Interviewer: The target is a bacterial ester cyclase, or possibly one domain of it: MVDDVEHDVVGYPTGPLRGKTAARGFYDALFADLSGEKVTTLRRYYGPDFVVDESLWEGTAPGAPFGIPGHGRNLSFRLLHVFEMAPDGQIKRENVWLDFASILQQLNAPQTN

The starting design is a 93-residue minibinder: GIEVKEKAEKKGTEIDILATLTDDDGDVYVFESVFRLPSPDDTDPDNAKIAEIKAYKNGVPVDPNEIAPIYPIFLTVLQMALADVLGYSRYFF

Where does it sit?

Designer: On a site built from the target's strands, helices and loops, which it meets mainly through its helix and C-terminal tail. All structures and outcomes here are computed predictions, not measurements.

Interviewer: Take F to H at position 93. The binder's F93 ends the tail, nestled among target residues including F31, W57 and L79. Does binding rise?

Designer: No, it is predicted to fall. The histidine finds no lasting contact, and the binder's D44 loses its salt bridge to target R24. Histidine is probably too polar for that hydrophobic patch.

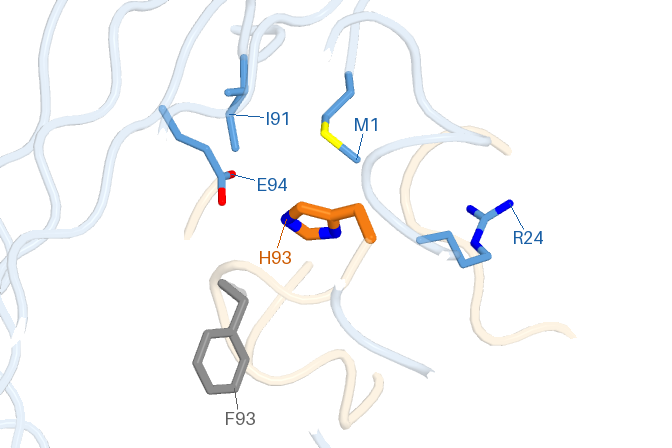
F to H at position 93, with the old side chain gray, the new one orange, and target M1, R24, I91 and E94 blue. In every panel, a dashed line is a polar contact in that particular model; the discussion ignores those that don't recur across predictions.

Interviewer: Should I expect a boost from D to S at position 84 with R to Q at position 90? Helix residue D84 pairs with target R44, and tail residue R90 touches target V39.

Designer: No, expect a decline. The serine loses the salt bridge, the glutamine moves to target Y27, and binder F92 leaves target H81. Either substitution could be responsible.

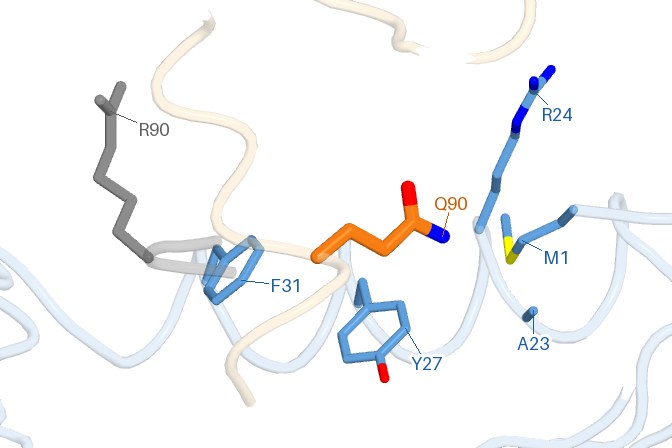
R to Q at position 90, with target A23, R24, Y27 and F31.

Interviewer: Would I regret ordering Q to R at position 79? That helix glutamine rests against target M85 and G89.

Designer: Not really; predicted binding is about the same. Arginine keeps those neighbors and hydrogen-bonds to the G89 backbone, to no evident benefit. The starting design stays.

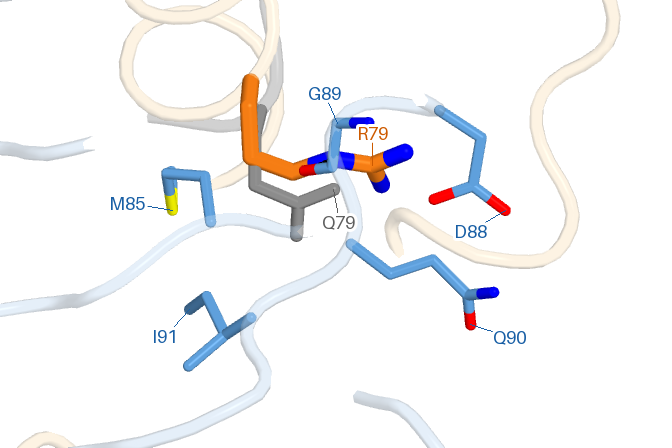
Q to R at position 79, with target M85, D88 and G89.

Interviewer: Would I want to keep F to I at position 93, replacing that ring in the hydrophobic patch?

Designer: Not especially; modelled binding barely changes. Isoleucine covers less of the patch but still meets target F26, L30 and F31. Set beside histidine, this suggests that being nonpolar matters more here than having a ring.

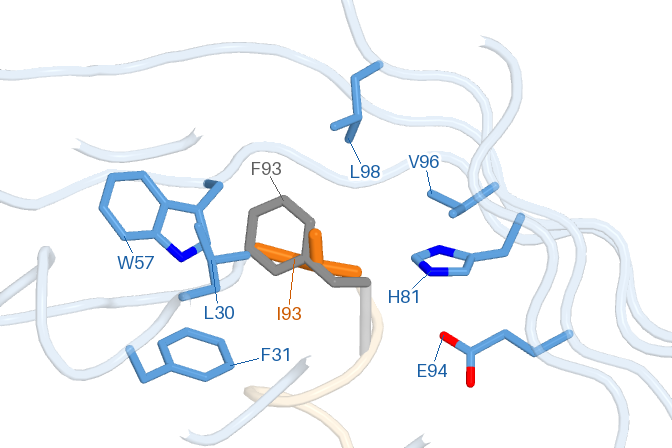
F to I at position 93, with target L30, F31 and W57.

Interviewer: Rate F to N at position 35 together with Q to R at position 79. F35, on the binder's third strand, has no regular target partner, while Q79 touches target M85 and G89.

Designer: It helps in the prediction, and this mutant becomes the best design so far. R79 keeps those neighbors, and binder R90 trades target V39 for a salt bridge with E37. The arginine alone is neutral, which points to position 35 or the combination, but N35 makes no steady contact that would explain it.

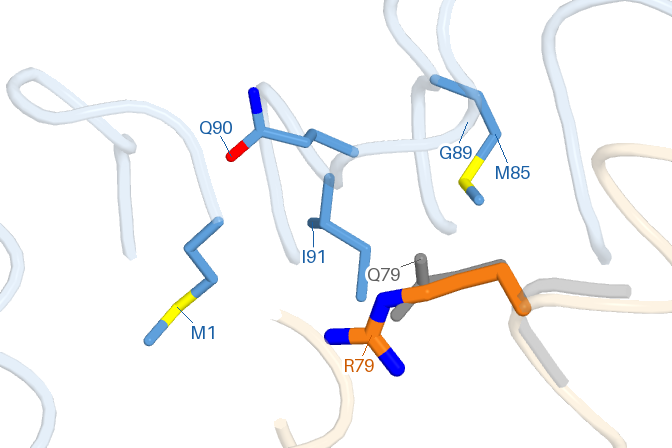
Q to R at position 79, with target M85, G89 and I91.

Interviewer: From there, does binding rise after V to L at position 77, where the helix leans on target Y46?

Designer: No, it is predicted to stay flat, so valine remains. Leucine touches the same tyrosine, apparently gaining nothing from its extra carbon, and binder R90 loses its bridge to target E37.

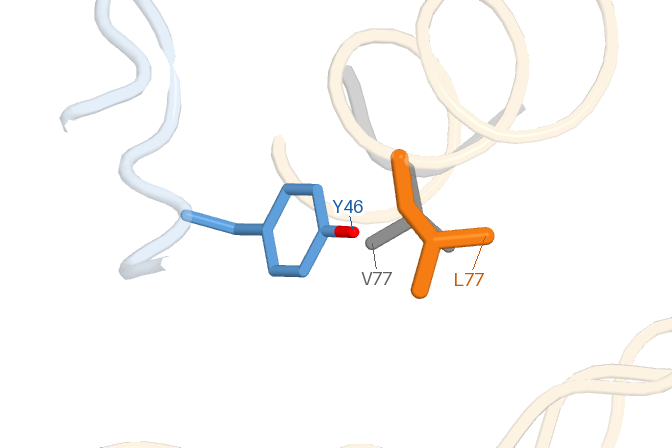
V to L at position 77, with target Y46.

Interviewer: Should T to N at position 76 boost binding? This helix threonine hydrogen-bonds to the target's G47 backbone and touches its P48 and M85.

Designer: Yes, a boost is expected, and the substitution carries forward. Asparagine bonds to the backbone of both G47 and P48 and lies against target V51 and M85. Its amide probably suits this loop's exposed backbone better than the shorter threonine does.

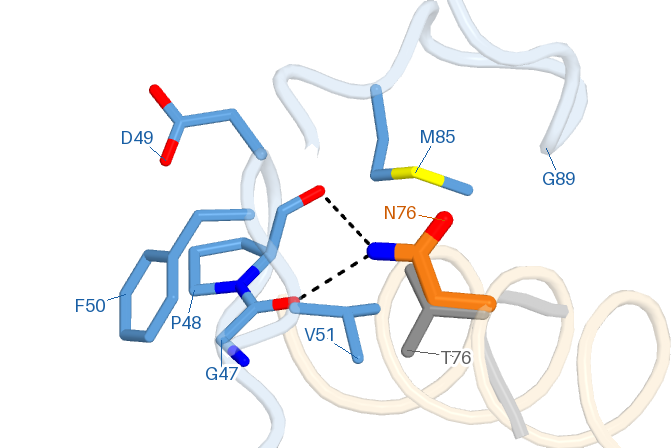
T to N at position 76, with target G47, P48, V51 and M85.

Interviewer: Is Y to L at position 91 something I'd regret? That tail tyrosine currently contacts target Y27 and F31.

Designer: No, it improves predicted binding and joins the best design so far. The pose shifts, and leucine also reaches target W57 and L79, while its backbone hydrogen-bonds to Y27 and H81. Binder D44 gains a salt bridge to target K20, though some contacts elsewhere go. A smaller, nonpolar side chain seems to settle better into the patch.

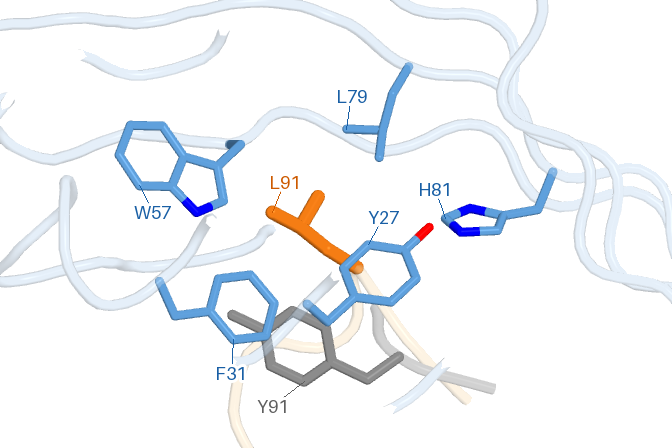
Y to L at position 91, with target Y27, F31, W57, L79 and H81.

Interviewer: Would D to P at position 44 with F to L at position 93 be worth keeping? Loop residue D44 pairs with target K20 and R24, and F93 now lies against target H81, F83 and E94.

Designer: No, predicted binding declines sharply. Proline forms no salt bridges, and leucine retains only F83 and a backbone bond to E94. The lost charge is a plausible cause, but the effects can't be separated.

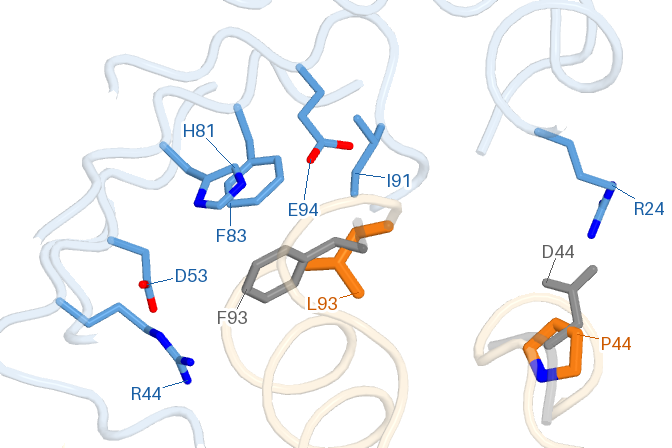
D to P at position 44 and F to L at position 93, with target R24, H81, F83 and E94.

Interviewer: Rate D to L at position 46. This loop aspartate bonds to the target's M1 backbone and forms a salt bridge with its K20.

Designer: It hurts badly in the prediction. Leucine holds neither partner, the pose shifts, and binder D44 also lets go of K20. The carboxylate likely anchors this loop in a way a hydrocarbon cannot.

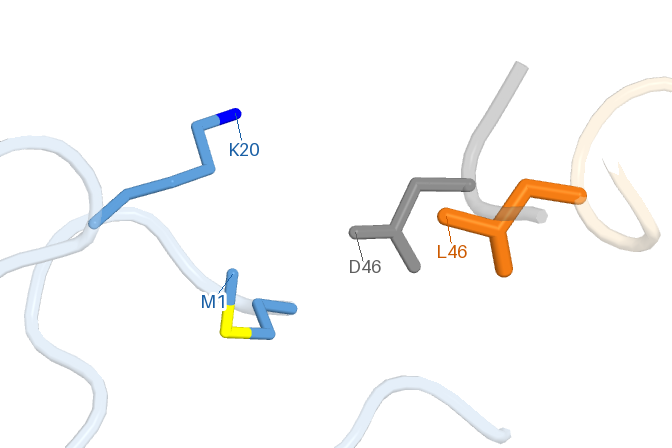
D to L at position 46, with target M1 and K20.

Interviewer: Does binding rise with L to G at position 75 plus F to H at position 92? Helix residue L75 touches target D88, and tail residue F92 sits among target M1, H7, A23, R24 and Y27.

Designer: No, computed binding falls steeply. Glycine loses D88, and histidine relocates to target H81 and E94. Glycine may loosen the helix, or the polar ring may misplace the tail; this mutant doesn't say which.

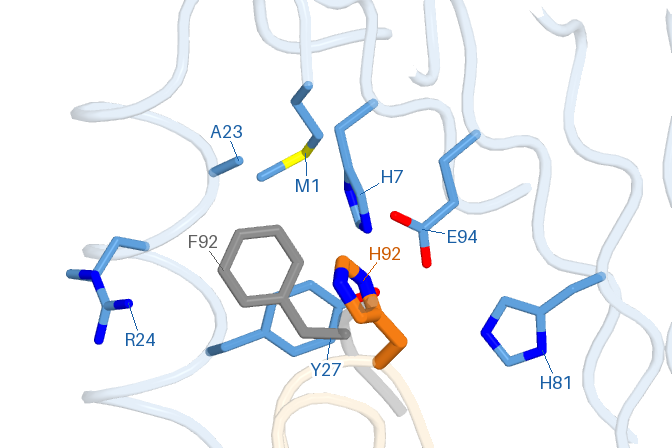
F to H at position 92, with target H7, Y27, H81 and E94.

Interviewer: Should I expect a boost from Y to F at position 88 with L to Y at position 91? Both tail residues touch target F31, and L91 also meets target Y27, H81, W57 and L79.

Designer: No, expect a decline. Neither new ring stays in contact, and the binder's D44 and D46 lose target K20. That fits the earlier preference for leucine over tyrosine, although position 88 may contribute.

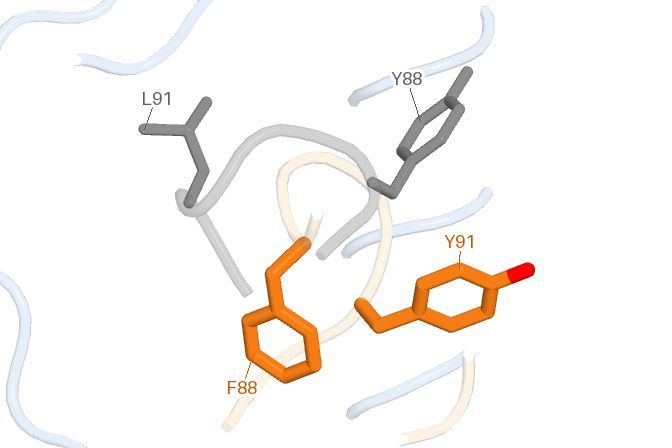
Y to F at position 88 and L to Y at position 91, with no target residue near enough to draw.

Interviewer: Would I regret R to G at position 90? The arginine touches target V39 and hydrogen-bonds to T41, close to the target's R44.

Designer: Not really; modelled binding is essentially unchanged, and arginine stays. Glycine only grazes target V39, L79 and H81. Relief from repulsion between the arginines may offset the lost contacts.

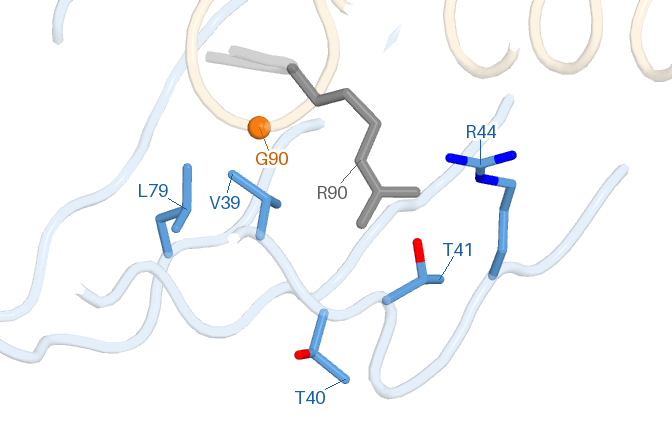
R to G at position 90, with target V39, T41 and R44.

Interviewer: Is M to F at position 80 worth adopting? This helix methionine is surrounded by target R44, Y46, V51, F83, M85 and I91.

Designer: No, predicted binding declines. Phenylalanine loses Y46 and I91, and the binder's acidic loop parts from target K20. A flexible chain probably fits this hollow better than a rigid ring.

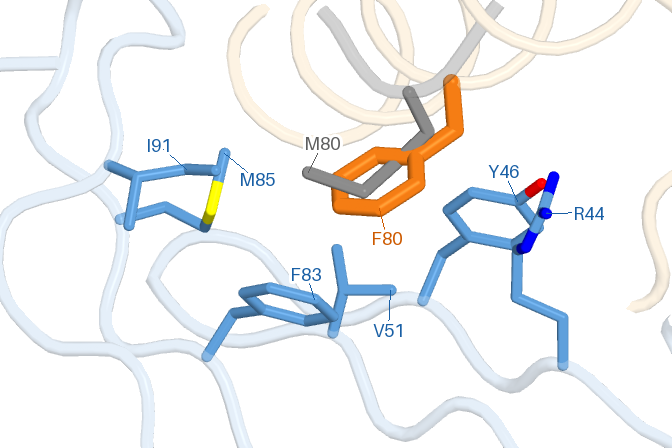
M to F at position 80, with target R44, Y46, V51, F83, M85 and I91.

Interviewer: Rate P to A at position 69, a loop residue that just brushes target P48.

Designer: Neutral, by prediction, so proline stays. Alanine has no lasting contact, and binder P72 slips off P48. This edge of the interface seems to contribute little.

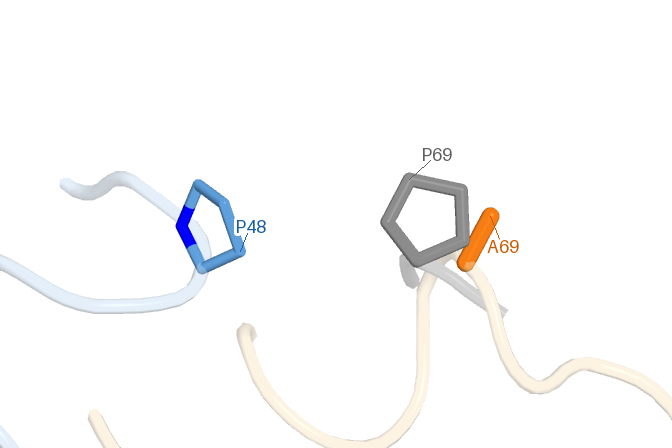
P to A at position 69, with target P48.

Interviewer: Does binding rise after R to I at position 79? The arginine now lies along target M85 and I91.

Designer: No, a large fall is predicted. Isoleucine scarcely reaches target M85 and G89, and the tail's contacts rearrange. Since glutamine and arginine both serve, the position probably wants a long, polar-tipped side chain over a short, branched one.

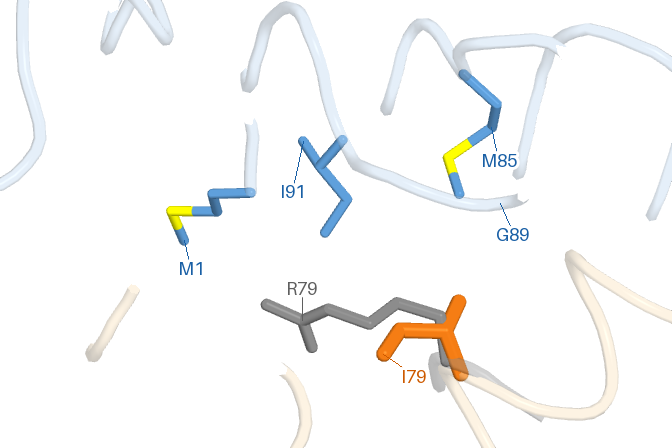
R to I at position 79, with target M85, G89 and I91.

Interviewer: Should L to M at position 91 boost binding? The leucine sits against target Y27, F31, W57 and L79.

Designer: No, expect no real change, and leucine is retained. Methionine gives up Y27, keeps the others, and adds target L30 and F77. The patch appears to accept either nonpolar, ring-free side chain.

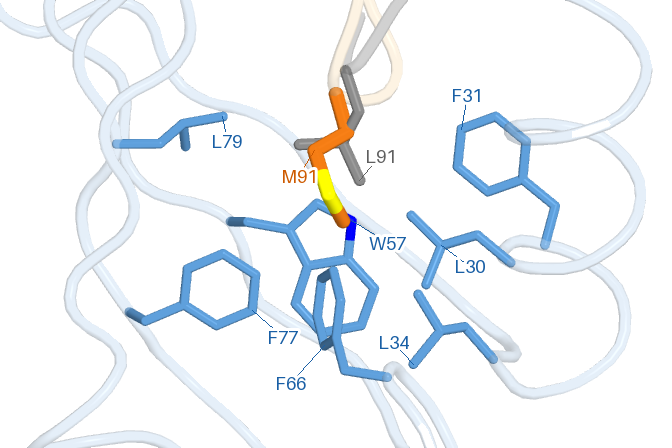
L to M at position 91, with target L30, F31, W57, F77 and L79.

Interviewer: Would I regret ordering N to M at position 76? The asparagine bonds to the target backbone at G47 and P48 and touches M85.

Designer: Probably; predicted binding gets much worse. Methionine contacts target D49, F50, V51 and M85, but the hydrogen bonds vanish. Threonine and asparagine can both donate such bonds, which seems to count for more here than extra packing.

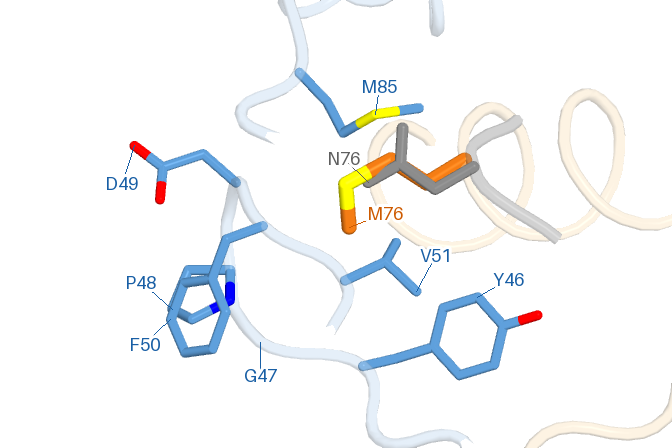
N to M at position 76, with target G47, P48, D49, F50, V51 and M85.

Interviewer: Would S to R at position 89 be worth keeping? This tail serine touches target F31.

Designer: Not especially; computed binding barely moves. Arginine keeps F31 and adds a salt bridge to target E37, while binder P72 loses target P48. The bridge may only repay the cost of pulling its charges from water.

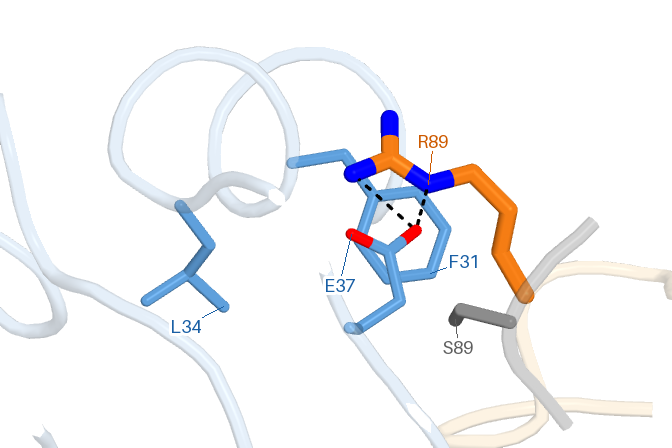
S to R at position 89, with target F31, L34 and E37.

Interviewer: Which design is best overall?

Designer: The one combining F to N at position 35, T to N at position 76, Q to R at position 79 and Y to L at position 91. It is predicted to bind far better than the start, with a confidently modelled interface. Its sequence is: GIEVKEKAEKKGTEIDILATLTDDDGDVYVFESVNRLPSPDDTDPDNAKIAEIKAYKNGVPVDPNEIAPIYPIFLNVLRMALADVLGYSRLFF

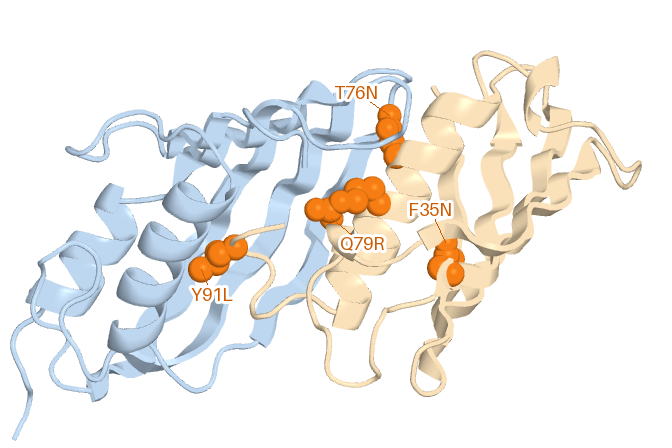
The final complex, with the target pale blue, the binder pale orange and the substituted side chains as orange spheres.

Interviewer: So what does this target want from a binder?

Designer: On the binder's helix, the predictions favor asparagine at 76 for the target's G47 and P48 backbone, a long polar side chain at 79 beside target M85, and flexible methionine at 80. In the loop, they favor aspartate at 46 facing target K20. In the tail, they favor leucine or methionine at 91, against target F31, W57 and L79, and a nonpolar residue at 93, at least in the starting pose. The binder's L75, F92, D44 and D84 also look worth preserving, though that evidence comes only from paired substitutions. Positions 69, 77, 89 and 90 tolerate the single substitutions tried.

The predictions argue against trading polar side chains for hydrophobic ones at 46, 76 or 79, against bulky rings at 80 or 91, and against histidine at 93.